# Substitutions in an antibody Fv directed at a Rhabditida glutaredoxin

The target is a glutaredoxin from Rhabditida: MFMKGTQQEPMCGFSRNVKLILDFHNVKFKDYNVLEDAELREGIKVYSEWPTIPQVYVKSEFVGGCDILVEMHKEGEISDFFDSKGIPNKYGKKD

The starting Fv, numbered sequentially along each chain: VH: QVQLQESGPGLVKPSQTLSLTCTVSAYSITSPGSLNWIRQHPGKGLEWIGYIMNTDITLYNPSLKSRVTISRDTSKNQFSLKLSSVTAADTAVYYCARLSGRPNYDSWGQGTTLTVSS VL: DIQMTQSPSSLSASVGDRVTITCRASQNIDDNLAWYQQKPGKVPKPLIYSASSLQSGVPSRFSGSGSGTDFTLTISSLQPEDVATYFCHQPVANPYTFGAGTKLELK

The two are predicted to dock like this:
Amino acid sequence: MFMKGTQQEPMCGFSRNVKLILDFHNVKFKDYNVLEDAELREGIKVYSEWPTIPQVYVKSEFVGGCDILVEMHKEGEISDFFDSKGIPNKYGKKD
Amino acid sequence: QVQLQESGPGLVKPSQTLSLTCTVSAYSITSPGSLNWIRQHPGKGLEWIGYIMNTDITLYNPSLKSRVTISRDTSKNQFSLKLSSVTAADTAVYYCARLSGRPNYDSWGQGTTLTVSS
Amino acid sequence: DIQMTQSPSSLSASVGDRVTITCRASQNIDDNLAWYQQKPGKVPKPLIYSASSLQSGVPSRFSGSGSGTDFTLTISSLQPEDVATYFCHQPVANPYTFGAGTKLELK
Repeated sequence: MFMKGTQQEPMCGFSRNVKLILDFHNVKFKDYNVLEDAELREGIKVYSEWPTIPQVYVKSEFVGGCDILVEMHKEGEISDFFDSKGIPNKYGKKD
Repeated sequence: QVQLQESGPGLVKPSQTLSLTCTVSAYSITSPGSLNWIRQHPGKGLEWIGYIMNTDITLYNPSLKSRVTISRDTSKNQFSLKLSSVTAADTAVYYCARLSGRPNYDSWGQGTTLTVSS
Repeated sequence: DIQMTQSPSSLSASVGDRVTITCRASQNIDDNLAWYQQKPGKVPKPLIYSASSLQSGVPSRFSGSGSGTDFTLTISSLQPEDVATYFCHQPVANPYTFGAGTKLELK
């Protein structure tokens, strides 16, 4: 996840919300703090064609920012999404 | 240069389903970015309806979600809006637009007027 | 929903005047604010992104400032071609929202 701050110390509410969703589902992730590198912060937006931080990547593919992850969480879709990507999660299918 | 153009019926009766299509040129809709529908009603200004990503992930304005479907036809390089159960409150100019990583809508269609009338 | 409140709703100013338009978000949106200009019969045109960054091709008399909840668009010296309606917009939280607009007219 490209985020403001780190998973131990999120520095904005949008980054914190996505971190909390992933932690609730016990999804492991690598964080990249864009506050430490202004070129990374703007470059990742151009790379993904996505205007905001945070940004979540699964197996090098951009999957969404805070708005998408929050919506998926509200609809109960997080487990099925990560299952479809082969990502271990707390509530995923076990077969 | 990226060009977007809306097409649709112009006039729809109450309770019918509005169907609009945005034709995109000089840009593949399979490329990254979000493809958005935005409408402008004189009394309400601009209202974001929703988007579809190149991955087919959609996000809809909660106030419209129960009535809205956004979809793509990659073979025609088009994306579409369906809005069901229309009322007079849905009368507006409808725009399609691409939101980019330079956080703005860098390409807009010319707009198409929808009137909902008996 | 994040409500975007613009002020004033309309204003009149003379050529050469400094014009200030404000936008307040109901929640902290960091710097995720854009400004758009719309002339009658035209589509909206981007002016400012990320609260303070000037869009390419936009005259330097336009500037943006603010972060968090309070944002400002300034025209340092009004020109006749700046007559338009101005909107603020946040593209960070569902639903993406616009301000109601500020109609700028010449005296």

All structures and changes in binding described here are computed, not measured.

## Step 1: heavy-chain P103V and light-chain V92D

As a result of heavy-chain P103V and light-chain V92D, much predicted affinity is lost relative to the working design, the best so far and for now the starting Fv. Heavy-chain P103 originally rests against target P51, and light-chain V92 against target F14 and T52. The variant cannot be placed reliably on the target. A carboxylate beside a phenyl ring may be costly, as may the loss of proline's rigidity, but the effects cannot be separated.

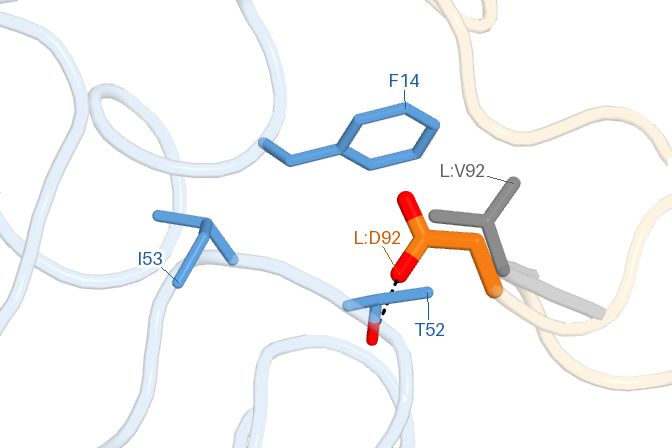
Light-chain V92D near target F14, T52 and I53, with the old side chain gray, the new one orange and target residues blue. The close-ups each come from a single predicted structure, whose polar contacts are dashed; some don't hold up in repeat predictions, and the text doesn't count them.

## Step 2: heavy-chain S100R

Consider heavy-chain S100R: the predicted affinity falls far below that of the working design. The serine, in CDR-H3, only grazes target E49 and P51. Arginine might seem a natural partner for the glutamate, yet no dependable binding mode emerges, possibly because a long side chain has no room here.

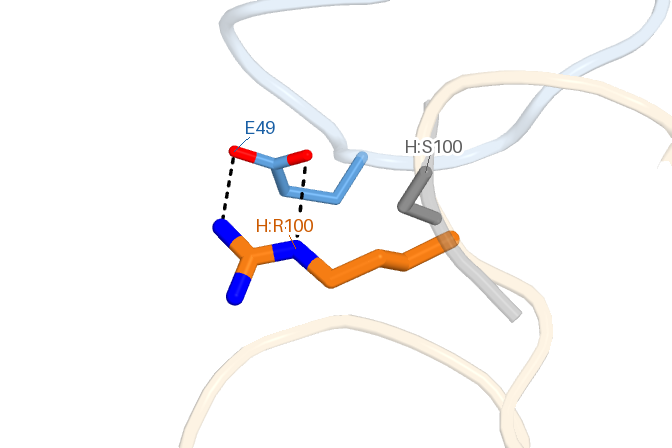
Heavy-chain S100R beside target E49.

## Step 3: heavy-chain S100Y

Heavy-chain S100Y also greatly weakens predicted affinity. The serine's light contact with target E49 and P51 gives way to an uncertain placement of the whole Fv. Since a cationic and an aromatic replacement fare alike, their shared bulk is the likelier difficulty.

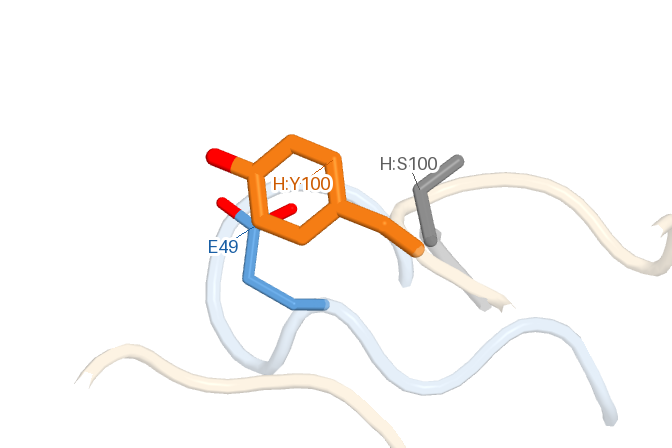
Heavy-chain S100Y beside target E49.

## Step 4: heavy-chain Y51S and light-chain S50I

Given heavy-chain Y51S and light-chain S50I, the model expects much diminished binding. Heavy-chain Y51 lays its ring against target W50 and I68 and hydrogen-bonds to target D67, whereas light-chain S50 merely brushes target K45. The variant has no well-defined complex. Serine keeps a hydroxyl but lacks tyrosine's reach and surface, a plausible cause, although the isoleucine may contribute.

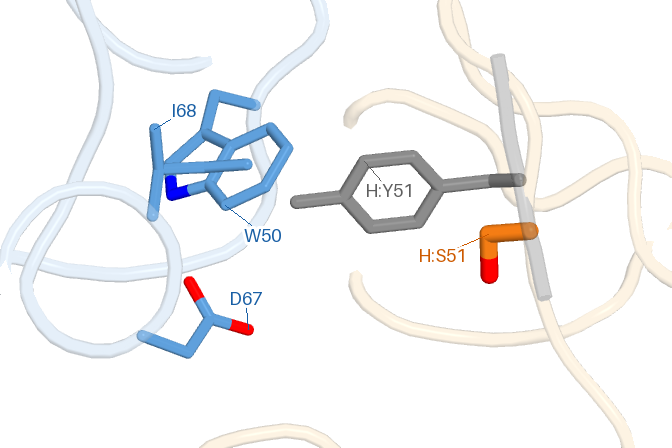
Heavy-chain Y51S with target W50, D67 and I68.

## Step 5: heavy-chain T55H

Heavy-chain T55H likely disfavors complex formation. The threonine has no lasting contact with the target, while histidine touches target E61 and hydrogen-bonds to it. This gain does not explain the outcome, though an exposed hydrogen bond may fail to repay the cost of displacing water. The starting Fv remains the working design.

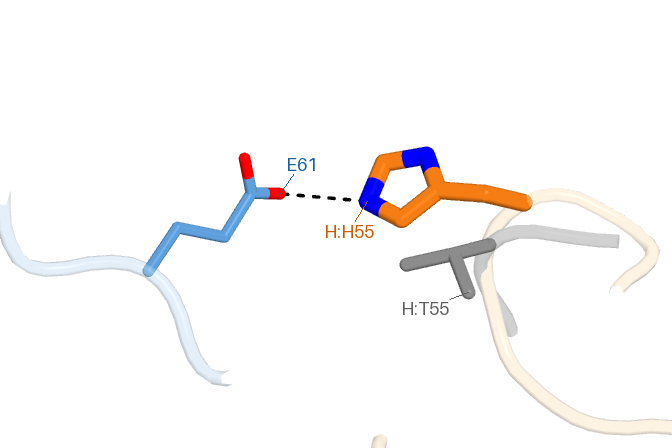
Heavy-chain T55H beside target E61.

## Step 6: heavy-chain G33K and P103L

With heavy-chain G33K and P103L, a large share of predicted affinity is lost. Heavy-chain G33 lies at the edge of target S48 and E49, and heavy-chain P103 meets target P51. No reliable arrangement is found for the variant. Glycine and proline both shape backbones, so either substitution could distort its loop.

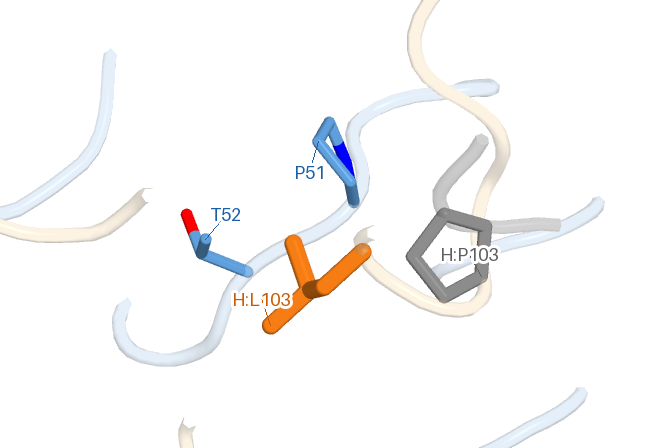
Heavy-chain P103L near target P51 and T52.

## Step 7: heavy-chain Y51M, L99F and G101L

Consider heavy-chain Y51M, L99F and G101L together: predicted affinity is sharply lowered. In the working design, heavy-chain L99 contacts target P51, and the backbone of heavy-chain G101 hydrogen-bonds to target E49. The variant's position on the target is unresolved. Methionine cannot reproduce the tyrosine's bond to target D67, and the other substitutions may crowd CDR-H3, but none is tested alone.

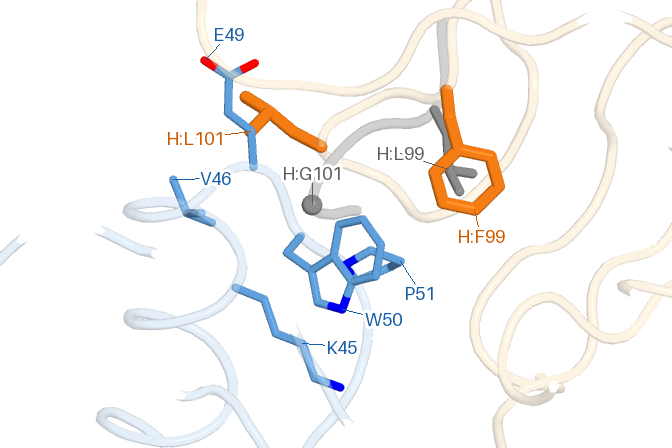
Heavy-chain G101L and L99F with target K45, V46, E49, W50 and P51.

## Step 8: heavy-chain M53L, I57R and N104E

The combination of heavy-chain M53L, I57R and N104E improves predicted affinity. At heavy-chain 57, arginine retains isoleucine's contact with target I68, extends to target M72 and forms a salt bridge with target E77. Its aliphatic stem and charged tip suit a nonpolar patch with an acidic rim. At heavy-chain 53, leucine keeps methionine's contact with target W50 but gives up target F62 and I68. Neither residue at heavy-chain 104 engages the target steadily.

Elsewhere, heavy-chain R98 gains a salt bridge with target E49, light-chain Y96 settles against target D67, and heavy-chain R102 leaves target V46. The new arginine is an attractive explanation, but the credit belongs to the set. All three substitutions enter the working design.

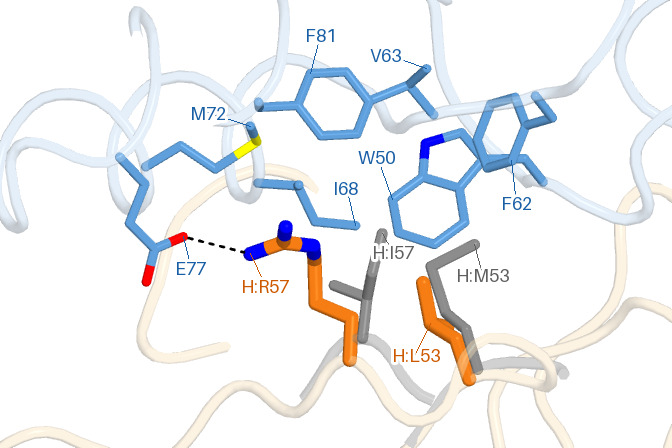
Heavy-chain I57R and M53L with target W50, F62, V63, I68, M72, E77 and F81.

## Step 9: heavy-chain Y51G and S100F

Given heavy-chain Y51G and S100F, binding is expected to be greatly diminished, and the modelled complex is unreliable. Glycine removes the side chain that serves target W50, D67 and I68. Phenylalanine adds bulk where serine just skims target E49, W50 and P51. Either could suffice, judging from earlier substitutions at these positions.

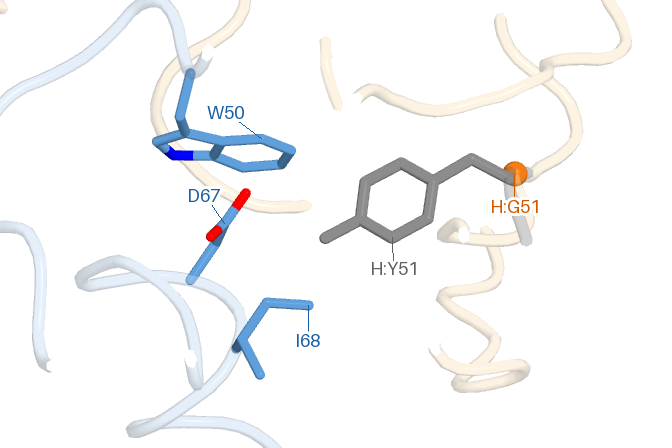
Heavy-chain Y51G with target W50, D67 and I68.

## Step 10: light-chain D31I

Light-chain D31I is predicted to disfavor complex formation. The aspartate forms salt bridges with target K4 and R41, whereas isoleucine makes only glancing contact with them. This basic patch appears to need a complementary charge, which a hydrocarbon side chain cannot supply.

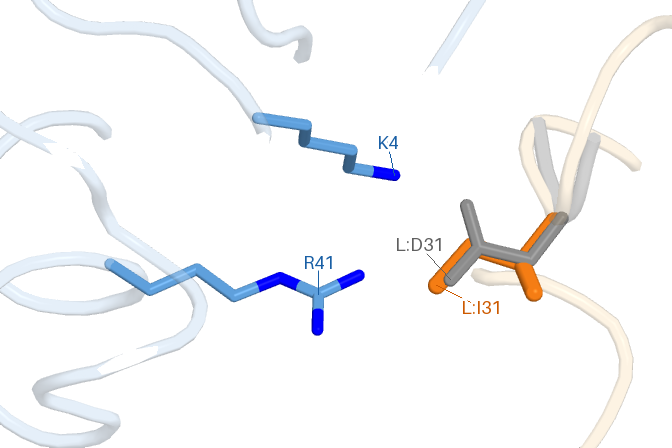
Light-chain D31I with target K4 and R41.

## Step 11: light-chain Y96F

As a result of light-chain Y96F, predicted affinity is lost. Both rings lie against target D67, but only tyrosine hydrogen-bonds to it. Because the residues differ by just the hydroxyl, this is good evidence that the bond matters in the model.

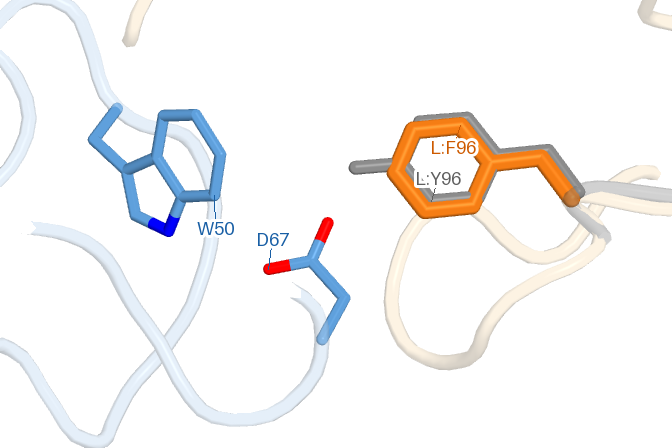
Light-chain Y96F with target W50 and D67.

## Step 12: heavy-chain L53R

Consider heavy-chain L53R: relative to the working design, predicted affinity is lowered. Arginine preserves leucine's contact with target W50, reaches target F62 and hydrogen-bonds to the backbone of target S48 and E49. However, heavy-chain Y51 loses its hydrogen bond to target D67, and heavy-chain R98 its salt bridge with target E49. The new contacts seem to cost more in neighboring interactions than they return, so leucine stays.

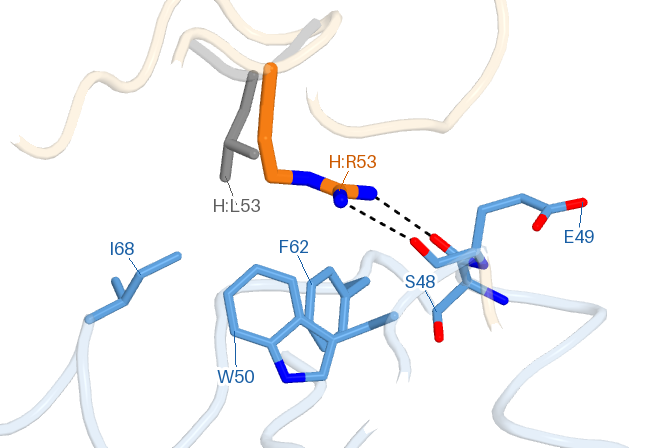
Heavy-chain L53R with target S48, E49, W50, F62 and I68.

## Step 13: heavy-chain D106Y and light-chain V92I

Together, heavy-chain D106Y and light-chain V92I improve predicted affinity. Like valine, the isoleucine contacts target F14 and T52, and it offers slightly more nonpolar surface. Heavy-chain 106 makes no steady target contact before or after, yet the contacts of CDR-H3 shift. Heavy-chain R102 gains a salt bridge with target E42 and returns to target V46, while heavy-chain E104 takes over target P51 from heavy-chain P103. Either a snugger fit or an indirect effect on the loop could be responsible. Both substitutions are carried forward.

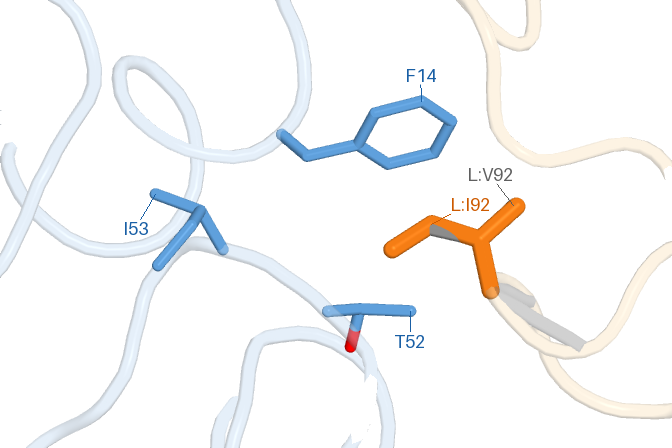
Light-chain V92I with target F14, T52 and I53.

## Step 14: heavy-chain R102S

Given heavy-chain R102S, the model expects improved binding. The arginine pairs with target E42 and touches target K45 and V46, but it also holds a positive charge close to that lysine. Serine hydrogen-bonds to target E42 and stays against target K45. Relief of repulsion probably outweighs the lost salt bridge and valine contact: a neutral polar group suits a spot where opposite charges adjoin. The serine joins the working design.

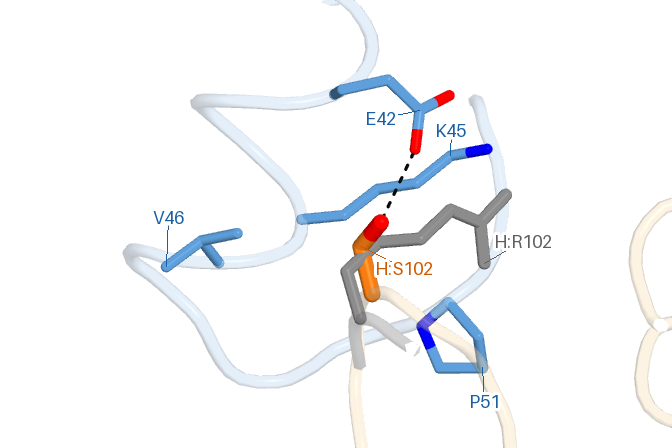
Heavy-chain R102S with target E42, K45, V46 and P51.

## Step 15: heavy-chain P32N, L59R and G101K

Heavy-chain P32N, L59R and G101K likely disfavor complex formation strongly. The asparagine trades proline's contact with target E49 for contact and a backbone hydrogen bond at target S48. Where leucine lay against target D67 and E71, arginine bonds to the former's backbone and forms a salt bridge with the latter. The lysine pairs with target E42 and touches target K45, but glycine's backbone bond to target E49 is gone.

Although light-chain S50 gains a hydrogen bond to target K45, heavy-chain K65 loses its salt bridges with target E71 and E75, and heavy-chain S102 its bond to target E42. The new cations may largely compete for partners that were already satisfied.

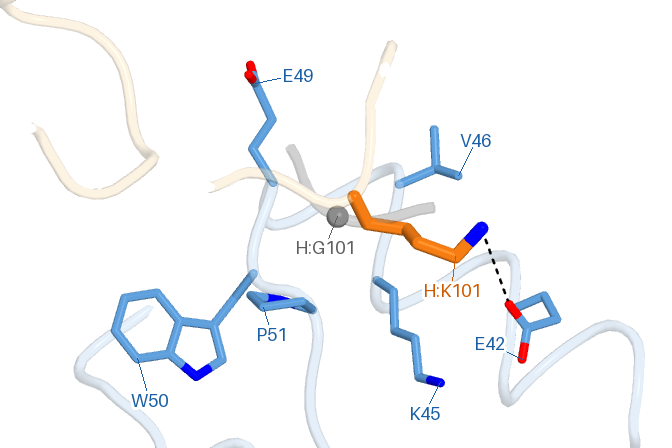
Heavy-chain G101K with target E42, K45, V46, E49, W50 and P51.

## Step 16: heavy-chain G101F, light-chain I29W and N32Y

With heavy-chain G101F and light-chain I29W and N32Y, predicted affinity drops steeply. The phenylalanine keeps the backbone bond to target E49 and adds contact with target K45, V46, E49 and P51. The tryptophan rests on target F14, which isoleucine only grazed. The tyrosine, replacing a marginally engaged asparagine, meets target F14 and T52 and hydrogen-bonds to target K4 and the backbone of target I53. Heavy-chain S102 loses contact with target K45.

These richer contacts do not account for the decline; strain from fitting the large rings is one possibility.

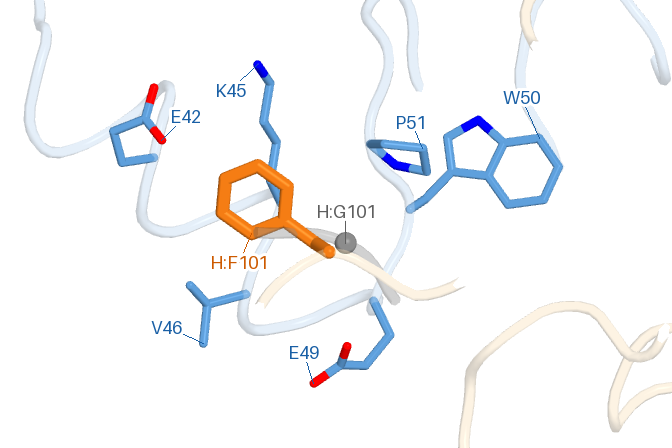
Heavy-chain G101F with target E42, K45, V46, E49, W50 and P51.

## Step 17: heavy-chain G33Y, L59I and light-chain I92K

Consider heavy-chain G33Y and L59I with light-chain I92K: predicted affinity is greatly lowered, and no trustworthy complex results. Tyrosine adds bulk near target S48 and E49, isoleucine alters the shape facing target D67 and E71, and lysine brings charge to target F14 and T52. The outcome echoes the earlier charge at light-chain 92 and bulk at heavy-chain 33, without isolating either.

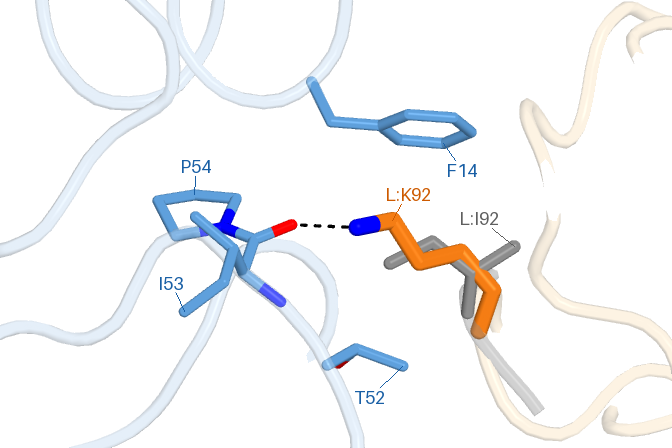
Light-chain I92K with target F14, T52, I53 and P54.

## Step 18: heavy-chain S102G, E104N and Y106D

Heavy-chain S102G, E104N and Y106D greatly weaken predicted affinity. Glycine gives up serine's hold on target E42 and K45 and only brushes target E49. The other substitutions restore starting residues: heavy-chain 104 loses contact with target P51, and heavy-chain 106 remains disengaged. Lost contacts and a more flexible CDR-H3 may both contribute, and the working design is unchanged.

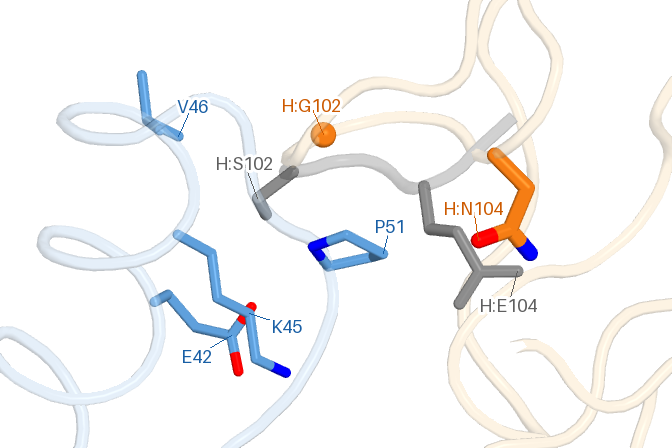
Heavy-chain S102G and E104N with target E42, K45, V46 and P51.

## The resulting design

The best design is that of step 14, carrying heavy-chain M53L, I57R, R102S, N104E and D106Y with light-chain V92I. It is predicted to bind far better than the starting Fv, through a confidently modelled interface.

Its sequence: VH: QVQLQESGPGLVKPSQTLSLTCTVSAYSITSPGSLNWIRQHPGKGLEWIGYILNTDRTLYNPSLKSRVTISRDTSKNQFSLKLSSVTAADTAVYYCARLSGSPEYYSWGQGTTLTVSS VL: DIQMTQSPSSLSASVGDRVTITCRASQNIDDNLAWYQQKPGKVPKPLIYSASSLQSGVPSRFSGSGSGTDFTLTISSLQPEDVATYFCHQPIANPYTFGAGTKLELK

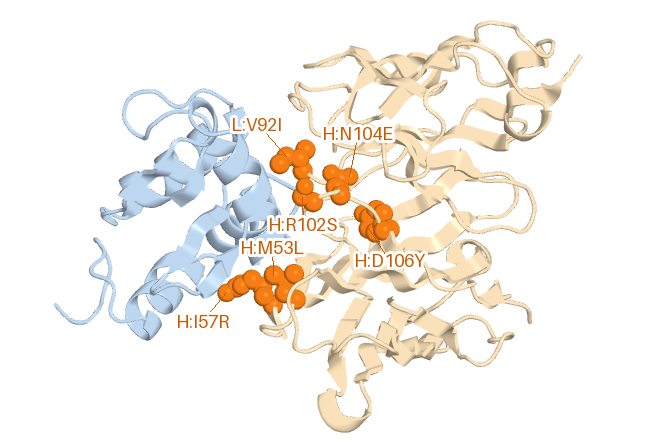
The final complex, with the target pale blue, the binder pale orange and side chains that differ from the start as orange spheres.

## What the target asks of a binder

The predictions favor tyrosines at heavy-chain 51 and light-chain 96, both hydrogen-bonding to target D67, with the former also covering target W50 and I68. Moderately sized aliphatic residues supply further contact: heavy-chain L53 at target W50, heavy-chain L59 at target D67 and E71, heavy-chain L99 at target P51, and light-chain I92 at target F14 and T52.

The favored charges complement their surroundings. Light-chain D30 and D31 face target K4, with the latter also reaching target R41, while heavy-chain R57, K65 and R98 meet target E77, E71/E75 and E49, respectively. Between target E42 and K45, a small neutral hydrogen-bonding residue is preferred at heavy-chain 102. Of all these preferences, single substitutions directly support those at light-chain 31 and 96 and heavy-chain 53 and 102.

The predictions discourage bulk at heavy-chain 100. Less certainly, since the substitutions come in groups, they discourage replacing heavy-chain G33, Y51, G101 or P103, or placing a charge at light-chain 92. Added contacts are no guarantee of better predicted binding, especially when they displace existing bonds.